A binder for this face of LpqH, a mycobacterial lipoprotein, has to grip a stretch of beta strands where a few greasy side chains lie among many small, polar and charged ones. Burying the greasy groups is favorable, but covering a polar group without giving it a partner has a cost. Every structure and binding outcome here came from a prediction model, and none was measured.

The target sequence was: MPPGTAQVTINDHALPETHAVKCVPMGSLTAVTTGDSAVGTNAFVSNESALTAKSVNISNLGGFTGSFADGLQGAAGVTLQGYTYTIRGRAEGFDTDNASLRAVGTFTIKVAC

The starting nanobody was: QVQLVESGGGLVQAGGSLRLSCTASGRTDGILLYAWFRQAPGKEREFLATVLVKSGITYYMDSVKGRFTISRDKGKNTVYLQMDSLKPEDTAVYYCTALVWTRNLRLYWGQGTQVTVSS

Computed backbone of the complex, before any changes:
């Protein structure tokens, strides 16, 4: 993928490619965002030893808002090919338009830093 | 839009402990994490530790793991760095930071607080 691009899939629904991508390294932790805080994702990945996902937050994408948090809820894995992260898993949350409806959202976040 | 004020720095003997505090003000609803950095004289800024706001997950660099503990007070937008078993090489200016996401992802810095560890 070209640097600065991302493709996000929520519940098997692929969203349009986006260039609203930010990546900020902080030691072995990298913060990765797609979109913005209202409609988008943020994720934190660590490469201290093995490449691992620490959290993923999804805001109003594909009708879903939810999160994965390592050791707390959901599950996720991450791979890196070149400069492209693939963060895949499932988040716990709700239907964004009906927050009383709890849901699980599957996600695939491909992001080229 | 986010302002960070550190406190709690000072002079301490080797082997001692010190607790740094940092209070965030302004538009704090976009903060994804708080982190501590330090800069010793003549050296580059060094990332030390972070806490993720939503999950509470913490992450530490090996140089401080086991000796430093980051924590926060959810009700006060306050983050702490507990520093134990201090060594002269921990002498530095310590910076509180916040990573804020709205449309841009930006790291905000406090003005720093001096920590001096005497032998």
């Amino acid at each position: 993928m070209p640097p600065g691009t991302a493709q996000v899939t929520i519940n098997d629904h692929a969203l349009p490619e986006t260039h609203a991508v930010k990546c900020v390294p902080m030691g072995s932790l990298t913060a990765v965002t797609t979109g913005d805080s209202a409609v988008g994702t943020n994720a934190f990945v660590s490469n201290e030893s093995a490449l691992t996902a620490k959290s993923v937050n999804i805001s109003n994408l594909g009708g879903f808002t939810g999160s994965f948090a390592d050791g707390l809820q959901g599950a996720a894995g991450v791979t890196l090919q070149g400069y492209t992260y693939t963060i895949r898993g499932r988040a716990e949350g709700f239907d964004t338009d009906n927050a009383s409806l709890r849901a699980v959202g599957t996600f695939t976040i491909k992001v080229a830093c | 839009q986010v302002q960070l004020v550190e406190s709690g720095g000072g002079l301490v003997q080797a082997g001692g402990s010190l607790r740094l505090s940092c209070t965030a003000s302004g538009r704090t609803d976009g903060i994804l994490l708080y982190a501590w950095f330090r800069q010793a004289p003549g050296k580059e800024r060094e990332f030390l530790a972070t806490v993720l706001v939503k999950s509470g997950i913490t992450y530490y660099m090996d140089s401080v793991k086991g000796r430093f503990t980051i924590s926060r007070d959810k009700g006060k937008n306050t983050v702490y760095l507990q520093m134990d078993s201090l060594k002269p090489e921990d002498t530095a200016v310590y910076y509180c930071t916040a990573l804020v996401w709205t449309r841009n992802l930006r790291l905000y810095w406090g003005q720093g607080t001096q920590v001096t560890v005497s032998s």

Residues are numbered sequentially along each chain, without an antibody numbering scheme. Each design was made from the template, the best binder up to that point, and compared with it.

The first design combined K54V in CDR2 with W101T in CDR3. The binder's K54 had only grazed target N57, while W101 had lain across target T33, D36, S37 and G40 through N42. The computed best guess was that the pair greatly weakened binding. No reliable docking emerged, plausibly because threonine could not cover the area of an indole ring, and the template was kept.

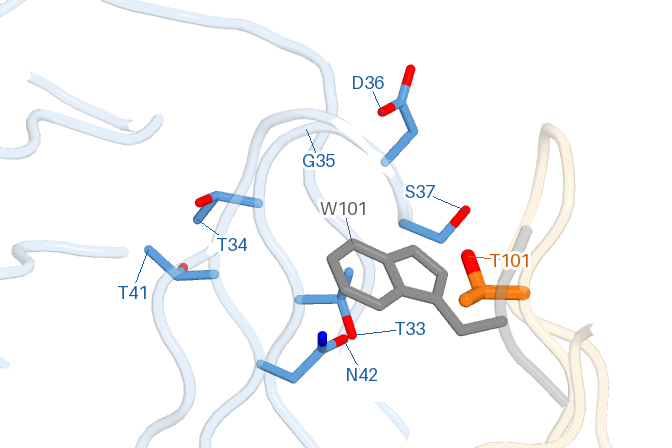
W101T near target T33 through S37, T41 and N42, with the old side chain gray, the new one orange and target residues blue. In every panel, a dashed line is a polar contact in that particular model; the text goes by what most predictions agree on, which may be fewer bonds.

Next came L32N in CDR1 and L99I in CDR3. Both leucines had rested on target F44, with L32 also reaching target N42. Predicted binding fell sharply, and the model could not place the binder with confidence. A polar amide and a beta-branched chain may have fitted the phenyl ring poorly.

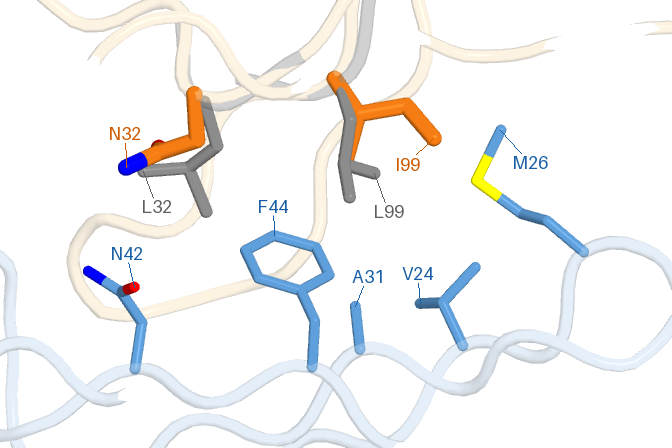
L99I and L32N, overlaid on the earlier pose, near target V24, M26, A31, N42 and F44.

The third design carried A35G and L52I. The binder's A35 had brushed target M26, and L52 in CDR2 had leaned on target F44. Predicted affinity went down. I52 still met F44 and binder L99 gained target M26, but the glycine made no lasting contact. Added backbone flexibility or the shifted branch point could have been responsible.

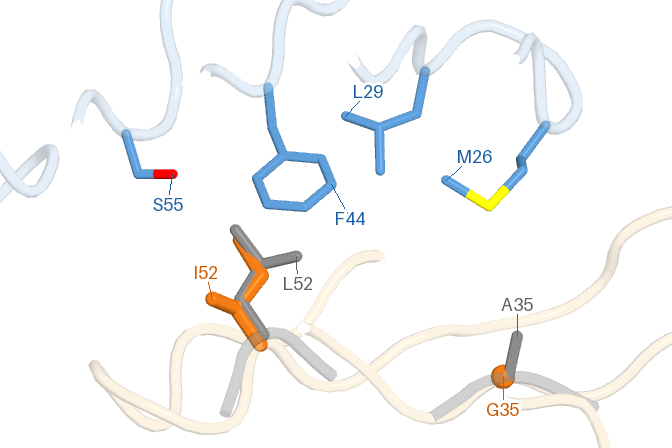
L52I and A35G near target M26, L29, F44 and S55.

L32N was then paired with L105I. L32 had touched target N42 and F44, while L105 in CDR3 had covered target K22, V24 and T33. In the modelling, this appeared to compromise binding severely, leaving no credible complex. L32N had now featured in two large losses, which made it a suspect without clearing L105I.

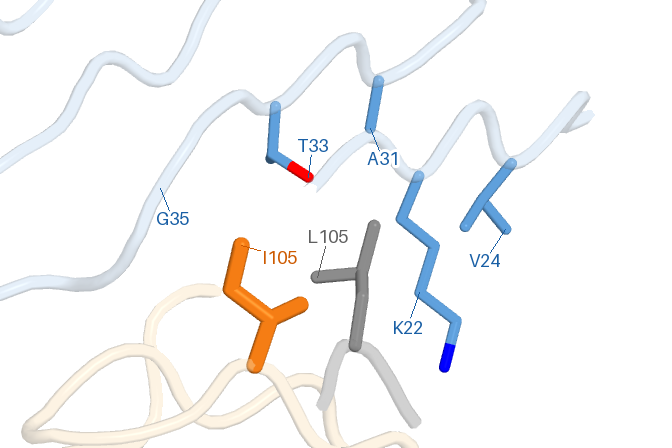
L105I near target K22, V24, A31, T33 and G35.

Y59W and L99Y enlarged two side chains. Y59 in CDR2 had hydrogen-bonded to target S28 and touched target L29 and E48, and L99 had met target F44. The model suggested far lower affinity than before. The binding mode became uncertain, perhaps because the bigger rings lacked room.

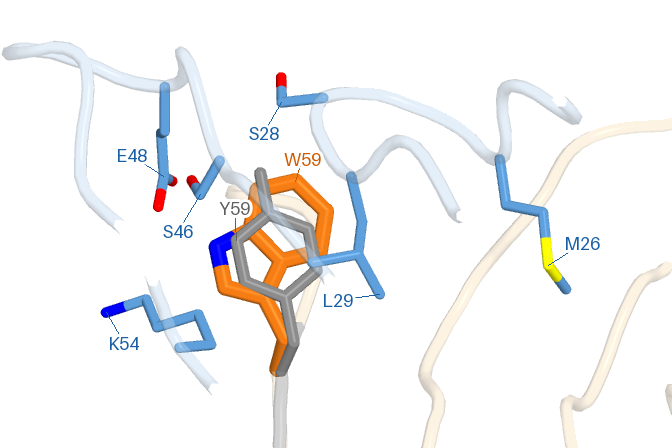
Y59W, overlaid on the earlier pose, near target M26, S28, L29, S46, E48 and K54.

W101A and R103Y both altered CDR3, where W101 had spanned the target from T33 to N42 and R103 had skimmed target D36. With these mutations, engagement was expected to be badly impaired. No dependable structure resulted, and the new tyrosine apparently could not make up for the missing indole.

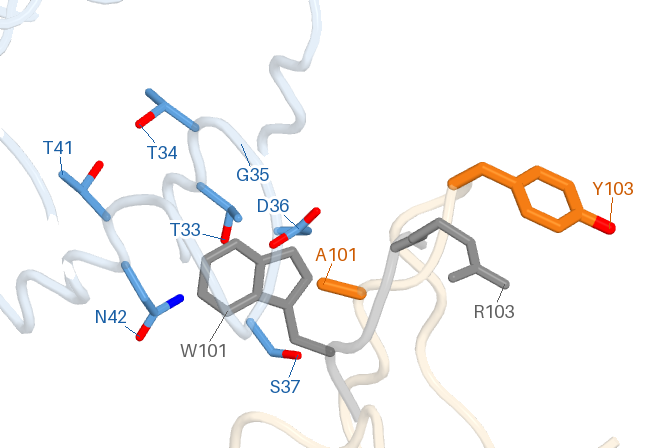
W101A and R103Y near target T33 through S37, T41 and N42.

Y59R and L99I replaced the tyrosine beside target S28, L29 and E48 and the leucine on target F44. The computed verdict was much weaker binding. Arginine might in principle have paired with E48, but the model found no convincing arrangement. The cost could have come from either mutation.

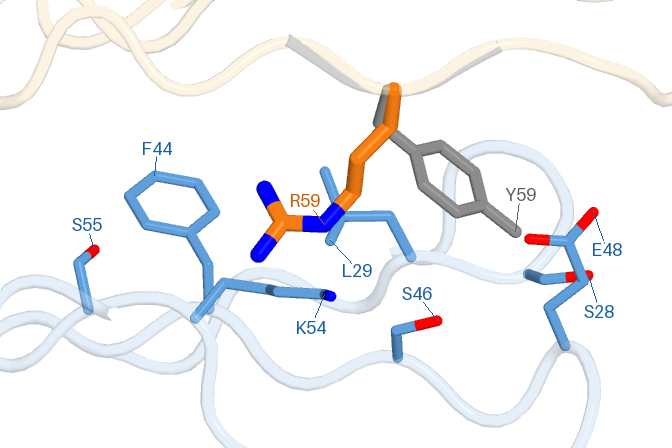
Y59R, overlaid on the earlier pose, near target S28, L29, F44, S46, E48 and K54.

L52Y and Y59S changed CDR2, where L52 had contacted target F44 and Y59 had bonded to target S28. Modelled binding dropped steeply, and the docking was unresolved. Tyrosine may have crowded F44, while serine kept a hydroxyl but probably lacked the reach to cover target L29.

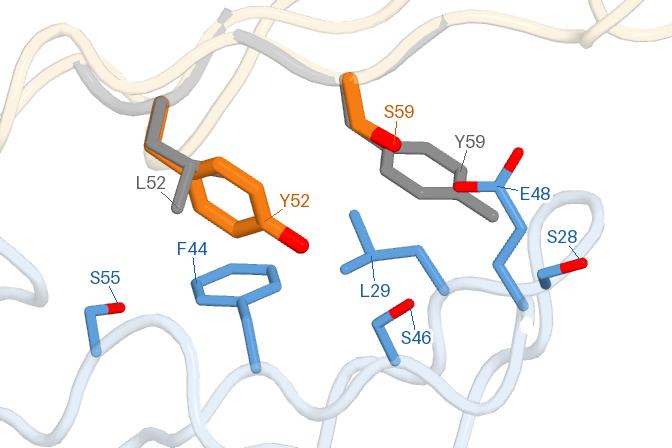
Y59S and L52Y, overlaid on the earlier pose, near target S28, L29, F44, S46 and E48.

L32I and L52N exchanged two leucines that had shared target F44. Predicted affinity went far down, with no trustworthy placement of the binder. Reshaping one neighbor of the ring and making another polar may have broken up its hydrophobic surround.

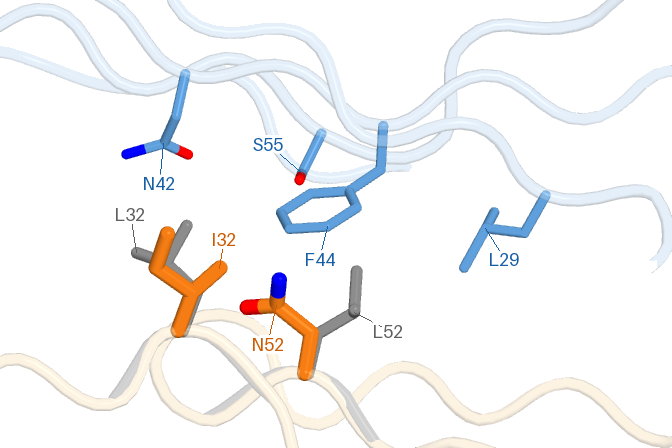
L32I and L52N, overlaid on the earlier pose, near target L29, N42, F44 and S55.

I57Q was combined with L99Y. The binder's I57 in CDR2 had sat against target A69 and D70, and L99 against target F44. Computationally, binding appeared heavily compromised. Y99 touched target A31 and F44, but Q57 merely grazed target K54, and the whole binder shifted. Its L52 left target F44, its L32 left target N42 and its F37 left target M26, suggesting that the tyrosine fitted only by displacing other contacts.

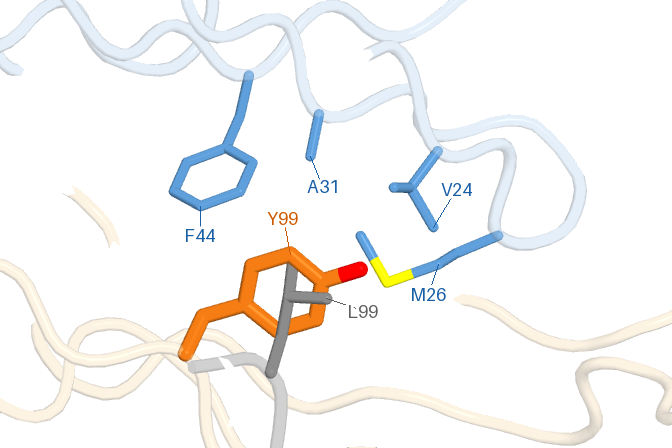
L99Y near target V24, M26, A31 and F44.

S55I and L99V followed. The binder's S55 had lightly touched target A69 and L72, and L99 had lain on target F44. The model put affinity far below the template's. I55 settled against A69, but V99 met target M26 instead of F44, and binder Y59 lost its hydrogen bond to target S28. Valine was probably too short to do leucine's job.

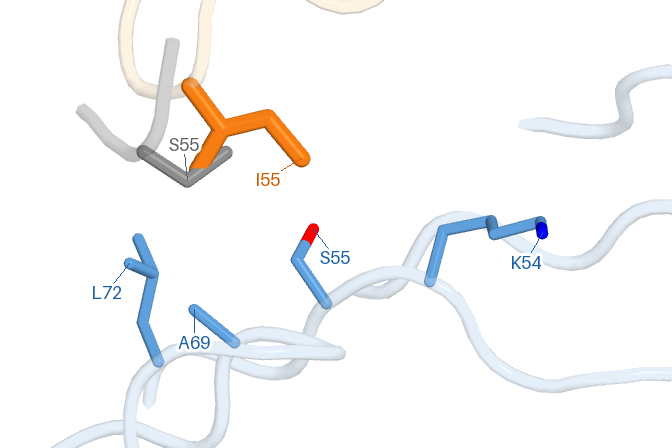
S55I near target K54, S55, A69 and L72.

S55K and W101Y replaced that same serine near target A69 and L72, along with the tryptophan over target T33 through N42. Engagement was predicted to be greatly impaired, and no well-defined complex formed. Either a smaller aromatic ring or a charge beside a hydrophobic patch could have explained this.

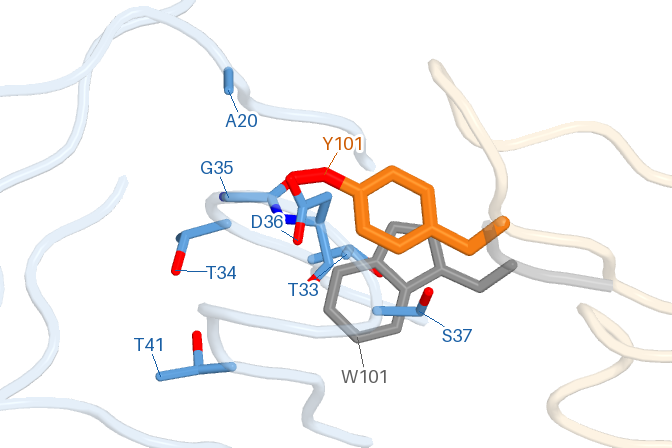
W101Y near target A20, T33 through S37 and T41.

L33A and I57L came next. The binder's L33 in CDR1 had touched target M26 and F44, and I57 had touched target A69 and D70. The computed expectation was stronger binding, and this design became the template. A33 kept F44, while L57 added target L72 to the old contacts. Binder L105 also gained target A31, although binder F37 lost M26. Leucine may have filled the patch by L72 better, or alanine may have let the binder sit closer.

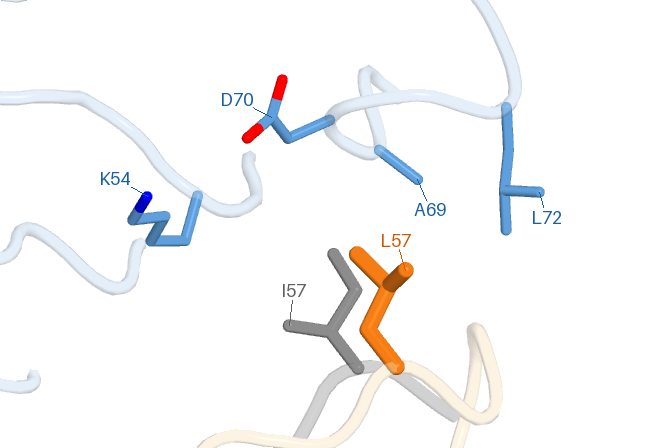
I57L near target K54, A69, D70 and L72.

On that template, W101F and L105P changed the ring over target T33 through N42 and the leucine on target K22, V24, A31 and T33. Predicted binding went down, so neither was retained. F101 kept most of the tryptophan's neighbors, trading target G40 for G35, while P105 lost V24 and A31. Both smaller side chains likely buried less surface, and proline may also have constrained the loop.

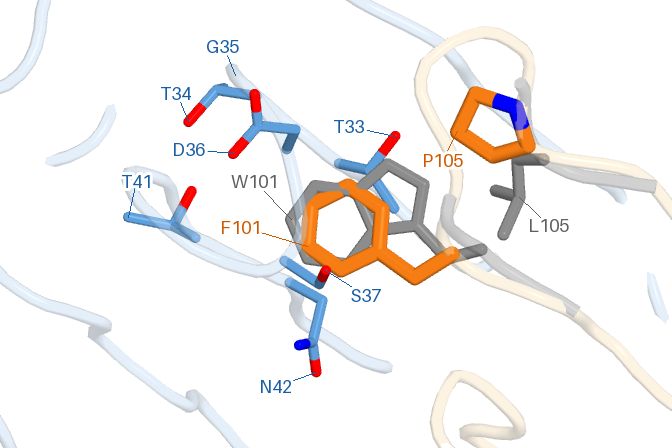
W101F and L105P near target T33 through S37, T41 and N42.

I31V was paired with N104D. The binder's I31 had made no persistent target contact, and N104 in CDR3 had just reached target K22. Predicted affinity went up, and both mutations entered the template. V31 remained out of contact, whereas D104 formed a salt bridge with K22. That charge pairing was the likelier cause, though it was not tested alone.

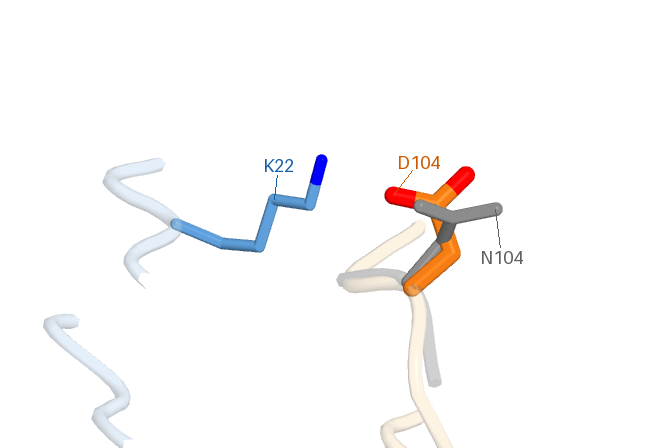
N104D beside target K22.

T58L in CDR2 and R106T in CDR3 replaced residues that had no stable contact with the target. In the prediction, they appeared to boost binding, and both were carried forward. Neither new side chain engaged the target. Elsewhere, binder F37 regained target M26, M61 met target S28, and D62 made a backbone hydrogen bond with target E48, while Y59 lost a hydrogen bond to E48. Any effect seemed indirect, and the contacts did not reveal its cause.

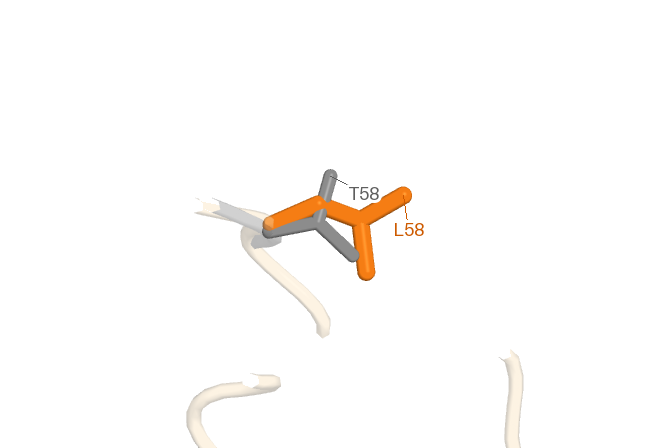
T58L, with no target residue close enough to be drawn.

L32Y and Y59F were tried next. L32 had touched target N42 and F44, while Y59 now hydrogen-bonded to target S28 and S46 and lay against target L29 and K54. The model suggested that affinity ended up much lower. Y32 kept its neighbors and added a hydrogen bond to N42, but F59 retained only K54. The new bond evidently could not offset the bulk at position 32, the losses at 59, or both.

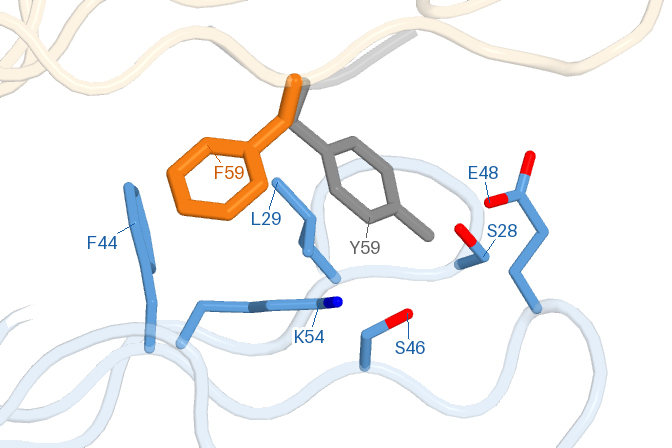
Y59F near target S28, L29, F44, S46, E48 and K54.

Y59I and R103Y replaced the tyrosine bonded to target S28 and S46 and an arginine that had skirted target K22, G35 and D36. Engagement was predicted to be roughly preserved, and the template stayed. I59 touched target L29 and K54 without the hydrogen bonds, and Y103 only brushed K22. The hydroxyl at 59 therefore seemed dispensable in this combination, pointing some suspicion back at L32Y.

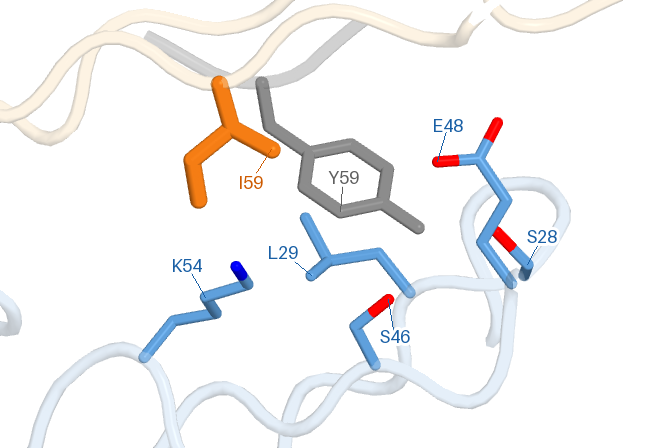
Y59I near target S28, L29, S46, E48 and K54.

The best design overall carried I31V, L33A, I57L, T58L, N104D and R106T. It had a confidently modelled interface and was predicted to bind far better than the starting nanobody.

Its sequence was: QVQLVESGGGLVQAGGSLRLSCTASGRTDGVLAYAWFRQAPGKEREFLATVLVKSGLLYYMDSVKGRFTISRDKGKNTVYLQMDSLKPEDTAVYYCTALVWTRDLTLYWGQGTQVTVSS

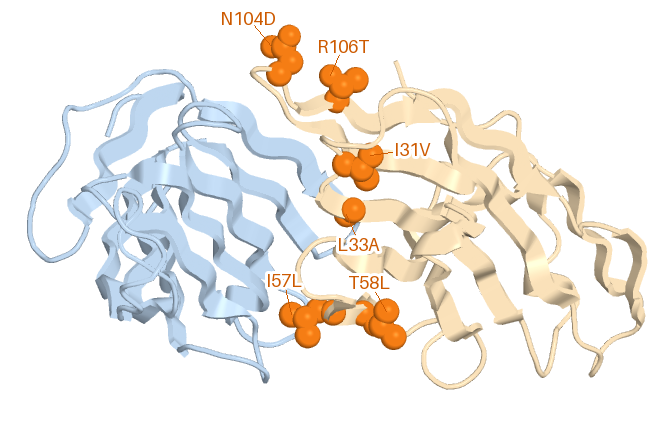
The final complex, with the target pale blue, the binder pale orange and the side chains that differ from the start as orange spheres.

Because mutations came in pairs, the lesson at any one position remained an inference. The predictions favored a hydrophobic surround for target F44, built from binder leucines 32, 52 and 99 and a small alanine at 33, with framework F37 and F47 covering target M26. They also favored tryptophan at 101 across target T33 through N42, leucine at 105 over target V24 and A31, and leucine at 57 against target A69 and L72.

Position 59 suited tyrosine, with isoleucine tolerated alongside R103Y. At the edges, binder T102 paired its backbone with target S37, and binder K65 formed a salt bridge with target E48. Aspartate at 104 near target K22 was also favored, although its salt bridge was not a firm feature of the final model. What the predictions argued against was shrinking W101 or L105, or replacing leucines 32, 52 and 99 with polar, beta-branched or aromatic side chains.